Nanobody design against a Lactobacillus galactitol transporter subunit

The target was subunit IIB of the Lactobacillus PTS galactitol transporter, or possibly one domain of it.

Target sequence: MKKKLLYVCCGTGIATSTILNKKVTDIVSDLKIPFEIVQCTVADIPAKVASRRPDLIVSSTMISADIGDVPVVLGQSLLTGIGKEKTVAKIKEILEG

Starting nanobody sequence: QVQLQESGGGLVQPGGSLRLSCAASGFPFEEDNMYWVRQAPEKGLEWVSVINPDGDSTYYADSVKGRFTVSRDNAKNTLYLQMNSLKPEDAAQYYCAKIEDLPNGREILVRGQGTQVTVSS

Computed backbone of the complex, before any changes:
Amino acid sequence: MKKKLLYVCCGTGIATSTILNKKVTDIVSDLKIPFEIVQCTVADIPAKVASRRPDLIVSSTMISADIGDVPVVLGQSLLTGIGKEKTVAKIKEILEG
Amino acid sequence: QVQLQESGGGLVQPGGSLRLSCAASGFPFEEDNMYWVRQAPEKGLEWVSVINPDGDSTYYADSVKGRFTVSRDNAKNTLYLQMNSLKPEDAAQYYCAKIEDLPNGREILVRGQGTQVTVSS
Repeated sequence: MKKKLLYVCCGTGIATSTILNKKVTDIVSDLKIPFEIVQCTVADIPAKVASRRPDLIVSSTMISADIGDVPVVLGQSLLTGIGKEKTVAKIKEILEG
Repeated sequence: QVQLQESGGGLVQPGGSLRLSCAASGFPFEEDNMYWVRQAPEKGLEWVSVINPDGDSTYYADSVKGRFTVSRDNAKNTLYLQMNSLKPEDAAQYYCAKIEDLPNGREILVRGQGTQVTVSS
């Protein structure tokens, strides 16, 4: 049983990252798999990826740094509701692989 | 190739209005959510608004809600942003944008070259 690692990040706001984290947690809980979600900022992402490579990053903003092949989903639809269904499906597809 | 061309920016006094347009080509525009984003000097990219393919669902950043209206005309492949009651803090380079999938499961935001909105008293 392999535990999935997710990073949830936004530009600067911890509050926005916390809201996004809750939304992602609810989605991943439906998969009934072991997982860990780490909140971070976009600035932290290169160092965190180098230390612990995640299975998925869900971000409310662009990540321009080189992070290799790590899948990135832009999670703004989870905050706005517009396009949410596609975002949920993509997260599940990536994690169920 | 995705192409987005913004226009309609300019100089306006506080309280004034501008209407931005974005001409889209190179993709099936009528199938995508479309975004307005903006960038002020020395600031990051700020999300402004999104509109769904049919045009019947929209969302706005709290800072512009009630003053800005996003719309689209799918027959003309054109996205619009009506900006009323403009404030100095609205001054920025405005971009229309879409999300594009890369082969490795990575999403990126594709935008045009932008149009400048300047608000001065």

The site lay along the target strand V72 to L74. It took in the nearby loop residues M62 and I67 to P71, the stretch from Q76 to G83, and a helix bearing K90, E93 and I94. Numbering runs sequentially along each chain and follows no antibody scheme. All structures and binding effects described here were computed by a predictive model, and none was measured at the bench.

In the starting model, the nanobody's CDR3 met the strand and K90, its CDR2 covered target T80 and I82, and its framework residue W47 rested on target Q76. Each mutant of the nanobody was made from, and compared with, the best design so far, called the reference.

The mutant I99->V/L109->F came out far behind in the prediction. In the reference, CDR3 residues I99 and L109 lay against target L74 and M62 respectively, but the mutant could not be placed reliably. Shrinking one hydrophobic side chain or enlarging the other may have spoiled the fit, and their effects were not separated.

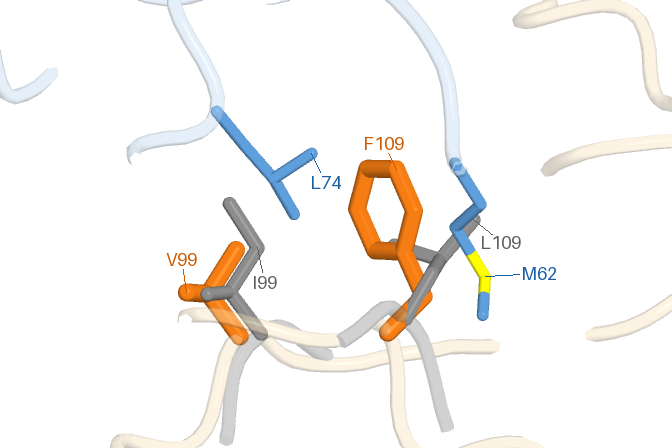
Binder changes I99->V/L109->F beside target M62 and L74, with old side chains in gray, new ones in orange and target residues in blue. Here and below, any dashes link polar atoms that lie close in one sampled model; only those that persist from model to model count as bonds in the text.

With E31->Q/E107->Q, predicted affinity stayed about level, and the reference was kept. Binder position 31 had no lasting contact in either form. Q107 retained the glutamate's hydrogen bonds to the backbone of target V72 and L74 and its packing against V73 and L74, but lost the salt bridge and packing with K90. The charge at 107 therefore seemed dispensable.

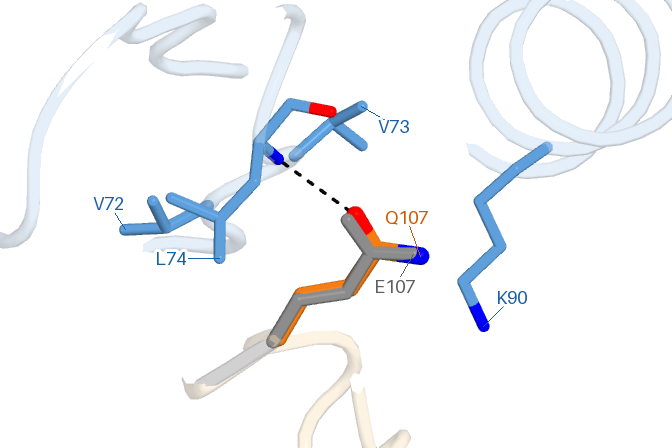
E107->Q with target V72, V73, L74 and K90.

E100->Q/D101->E left computed binding essentially unchanged and was not adopted. Binder position 100 made no steady contact before or after. The longer E101 preserved the aspartate's salt bridge to target K90, while binder E107 lost its own bridge to that lysine, again at no evident net cost.

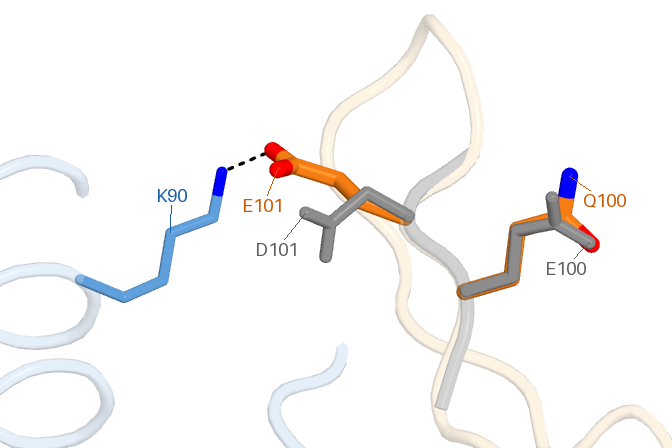
E100->Q/D101->E with target K90.

Predicted affinity decreased sharply with E107->V. No dependable binding arrangement remained. Valine is short, branched and unable to hydrogen bond through its side chain. Since glutamine had been tolerated, the position probably needed a longer polar residue that could lie across target V73 and reach the backbone of L74.

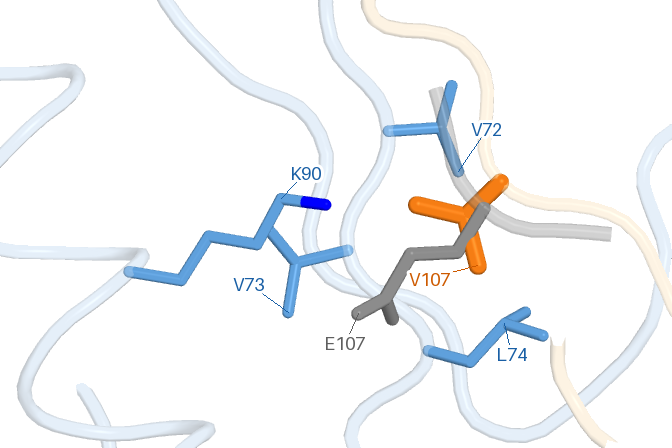
E107->V laid onto the earlier design's pose, with target V72, V73, L74 and K90.

T58->M made no appreciable difference to the modelled interface and was set aside. This CDR2 residue only grazed target I82 as either threonine or methionine, so the longer, greasier side chain apparently found nothing more to cover.

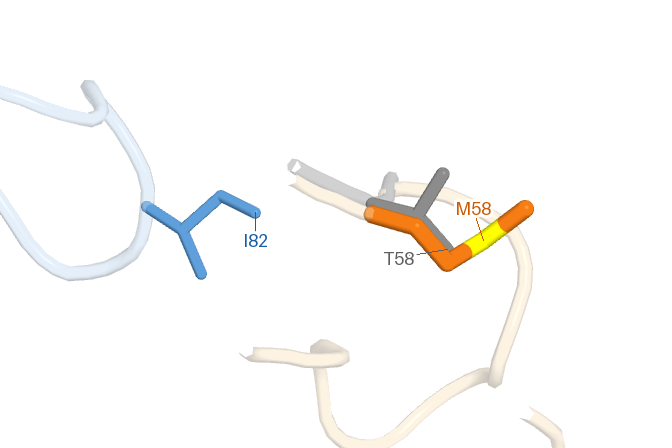
T58->M with target I82.

For Y59->L/G105->Y, computed binding went down steeply. Binder Y59 had rested on target T80, while G105 had only brushed P71, V72, K90 and I94. The mutant had no trustworthy placement, and this pair alone could not show whether removing one ring or adding the other was responsible.

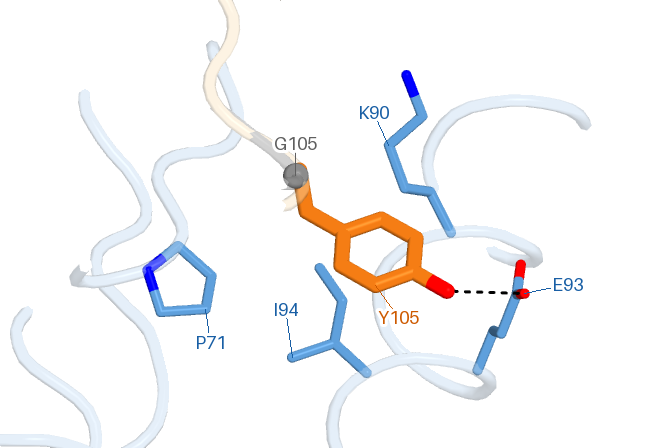
G105->Y with target P71, K90, E93 and I94.

The modelled interface deteriorated severely with Y59->V/R106->Y. Binder R106 had lain along target I67 and V72 and hydrogen bonded to the backbone of I63. The mutant replaced both this flexible side chain and the ring over target T80, and it yielded no convincing complex from which to apportion blame.

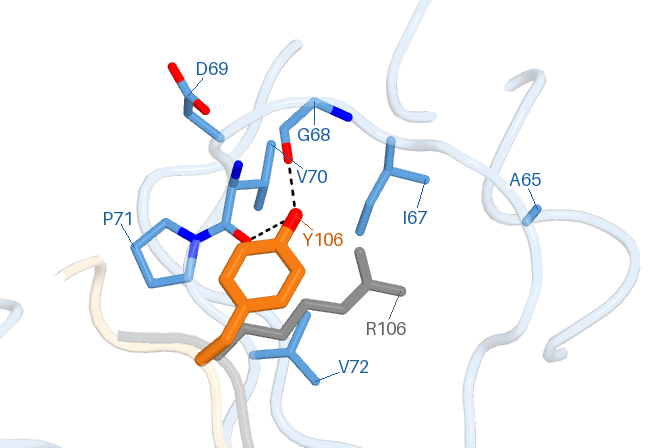
R106->Y with target A65 and I67 through V72.

R106->Y on its own fell far behind the reference in the prediction. The nanobody again lacked a reliable position, so this change was enough to account for the preceding loss. A broad, rigid ring may have fitted poorly where arginine had lain against target I67 and V72.

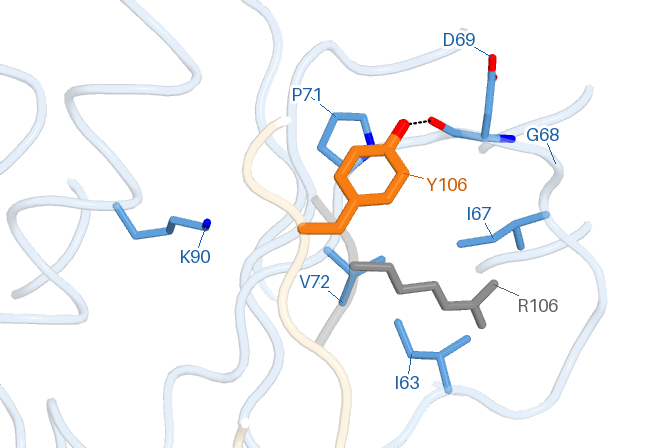
R106->Y with target residues including I63, I67, D69 and V72.

V50->Y brought a large decrease in predicted affinity. The compact CDR2 valine had sat against target T80 and I82, and with tyrosine there was no well-defined complex. The likely reason was too little room for an aromatic ring between the two proteins.

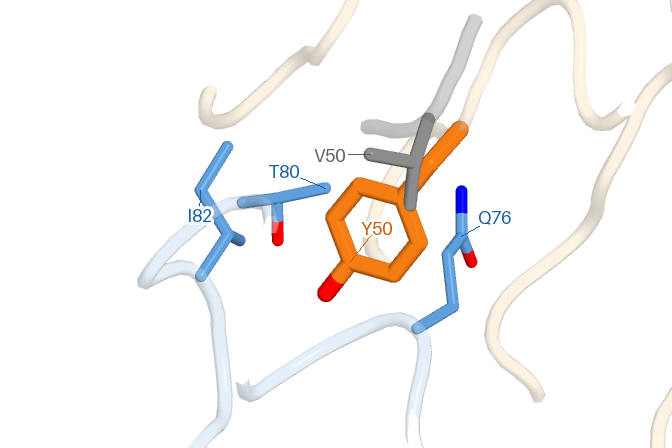
V50->Y with target Q76, T80 and I82.

With Y59->L alone, computed binding went down a long way. The model could no longer settle the nanobody on the target. Leucine is hydrophobic but presumably could not reproduce the reach or flat face that tyrosine offered target T80. This change was sufficient to explain the earlier result for Y59->L/G105->Y.

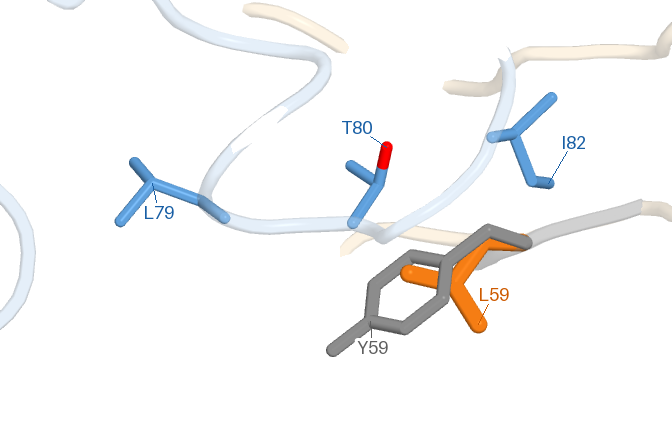
Y59->L with target L79, T80 and I82.

G105->Y alone came out ahead in the prediction and became the reference. Where glycine had hardly reached the target, tyrosine nestled against P71, K90, E93 and I94, hydrogen bonded to E93, and paired its backbone with that of V72. Binder R106 gained a hydrogen bond to the backbone of target V70, while E107 stopped packing against K90. The ring appeared to fill unused space between strand and helix, a benefit that had been hidden when it was paired with Y59->L.

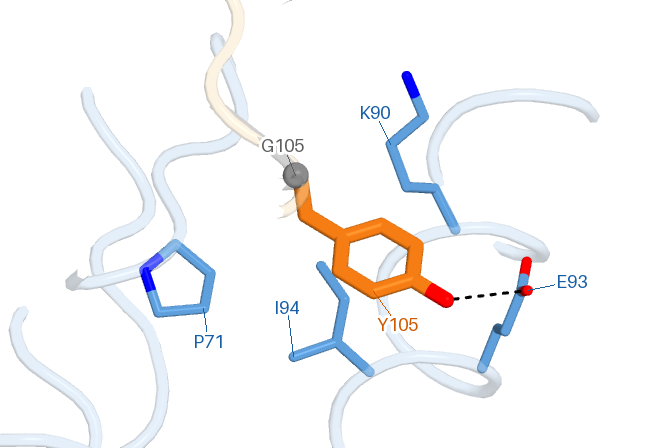
G105->Y with target P71, K90, E93 and I94.

Predicted affinity increased with N33->D, which joined Y105 in the reference. Asparagine and aspartate at this CDR1 position both only skimmed target I82 and G83, so the contacts did not explain the gain. A longer-range effect of the negative charge was possible but unproven.

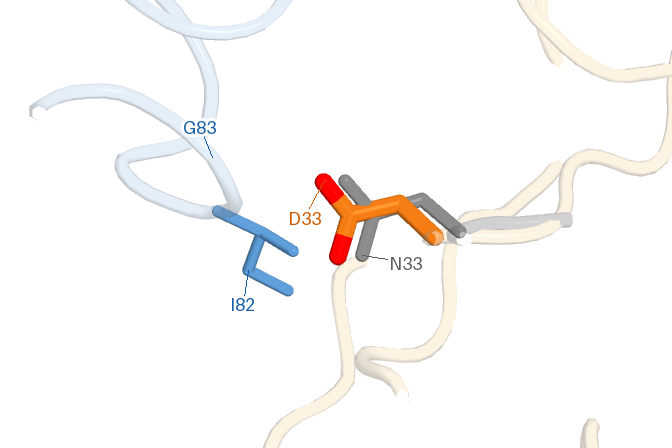
N33->D with target I82 and G83.

On this new background, T58->M finished level in the prediction and was not kept. Methionine, like threonine, stayed at the fringe of target I82.

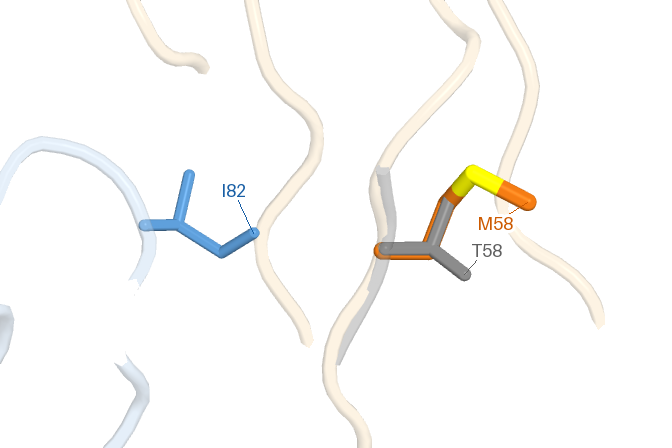
T58->M with target I82.

R106->I left predicted affinity about where it was, and arginine was retained. In the reference, R106 lay against target I67 and V72 and hydrogen bonded to the backbone of G68 and V70. Isoleucine traded all of this for contact with D69. Those arginine interactions thus seemed inessential, at least with Y105 and D33 present, and the earlier trouble with tyrosine may have been one of shape.

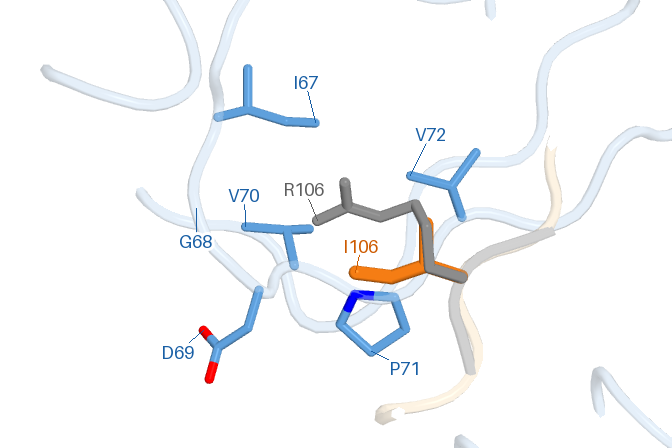
R106->I with target I67 through V72.

After N52->K, the modelled interface deteriorated greatly. The CDR2 asparagine had scarcely met target I82, whereas lysine pressed against it. However, binder W47 lost a hydrogen bond to target Q76, and V50 lost contact with T80. The longer, charged residue may have gained its own contact by displacing the neighbouring surface.

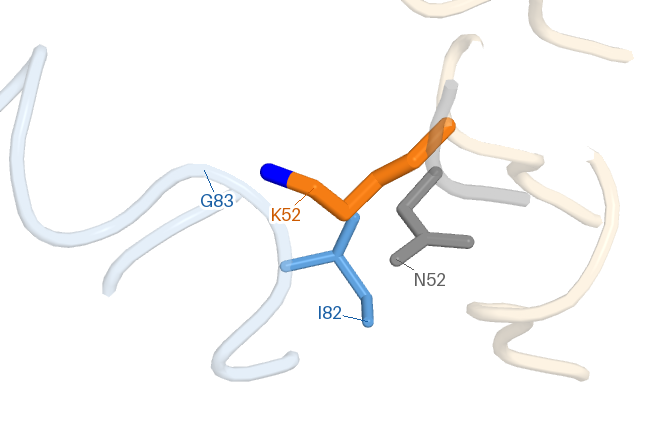
N52->K with target I82 and G83.

N52->W/T58->M ended far behind in the prediction. Both binder positions had been at the margin of target I82, and the mutant gave no credible complex. Because T58->M had been neutral alone, tryptophan was the likelier cause, consistent with position 52 having little room for a large side chain.

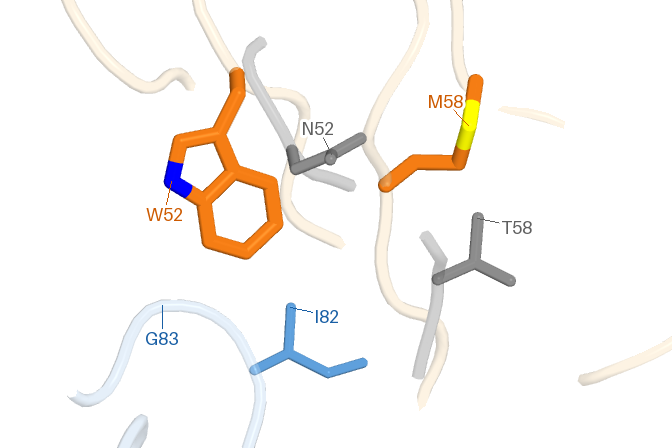
N52->W/T58->M with target I82 and G83.

Computed binding went up with D101->E/P103->R, and both changes entered the reference. E101 maintained the salt bridge to target K90. Proline at 103 had made no stable contact, but arginine formed a salt bridge with target D69, so CDR3 now paired with target charges of both signs. The new bridge was a plausible source of the gain, although neither change was tested alone and removing proline could also have altered the loop.

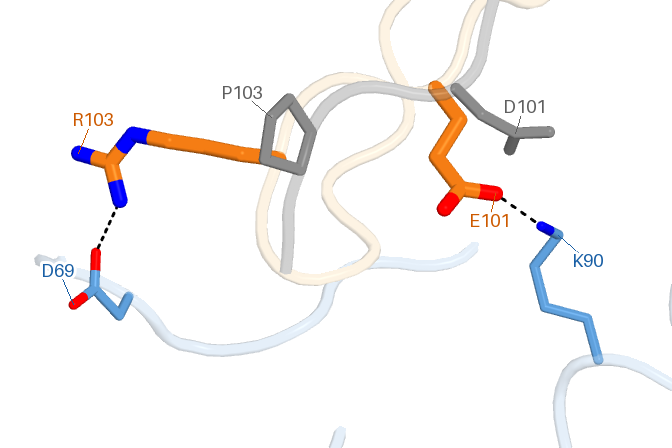
D101->E/P103->R with target D69 and K90.

The modelled interface held steady with S57->K/T58->M, so the reference stood. Binder S57 by now made only glancing contact with target I82, and lysine lay more fully against it. Position 58 remained peripheral.

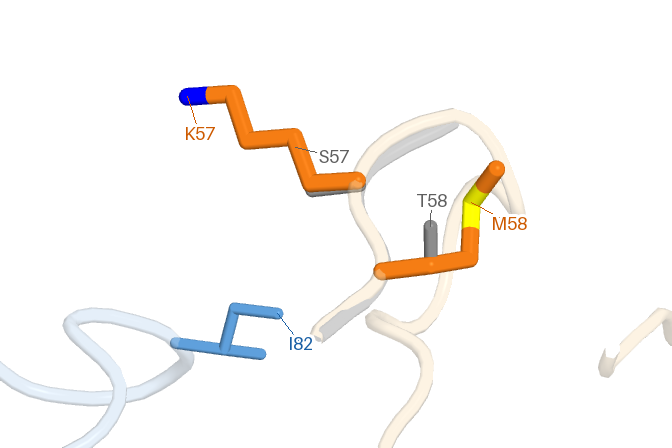
S57->K/T58->M with target I82.

S57->K by itself produced no real shift in predicted affinity and was not carried forward. Lysine again leaned on target I82, suggesting that extra contact at this edge was tolerated but offered little.

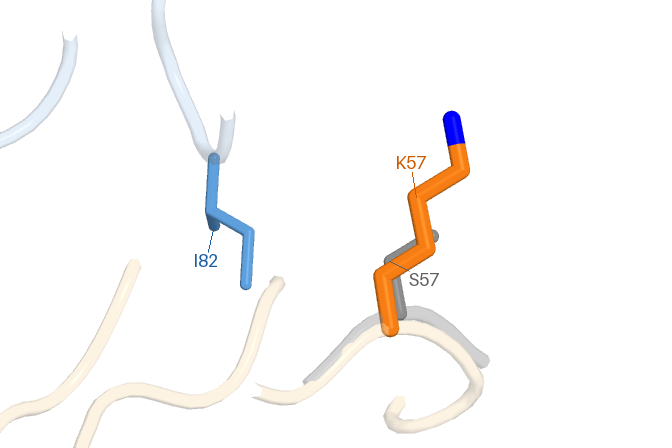
S57->K with target I82.

The best design overall carried N33->D/D101->E/P103->R/G105->Y. It came out far ahead of the starting nanobody in the prediction, and its interface was modelled with confidence.

Final nanobody sequence: QVQLQESGGGLVQPGGSLRLSCAASGFPFEEDDMYWVRQAPEKGLEWVSVINPDGDSTYYADSVKGRFTVSRDNAKNTLYLQMNSLKPEDAAQYYCAKIEELRNYREILVRGQGTQVTVSS

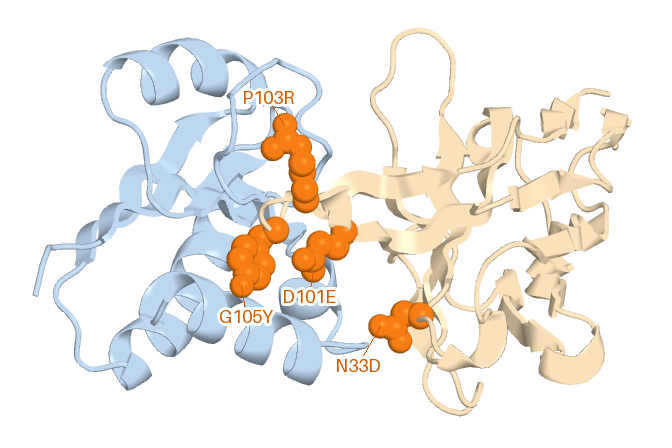
The whole final complex, with the target in pale blue, the binder in pale orange and side chains that differ from the start as orange spheres.

Taken together, the predictions favored a CDR3 that paired its backbone with target V72 through positions 105 and 107. They preferred tyrosine at 105, against target P71, E93 and I94, and a long polar residue at 107, either glutamate or glutamine. Around these sat an acidic residue at 101 facing target K90, arginine at 103 facing D69, and aliphatic I99 and L109 on L74 and M62. Binder position 106 accepted arginine or isoleucine, and aspartate was preferred to asparagine at 33 for unclear reasons.

On the rest of the site, the predictions favored keeping binder W47 against target Q76, compact V50 against T80 and I82, and aromatic Y59 on T80. Lengthening binder residues 57 and 58 added nothing. The changes to avoid, as modelled, were tyrosine at 50 or 106, leucine at 59, valine at 107, lysine and probably tryptophan at 52, and the pair I99->V/L109->F.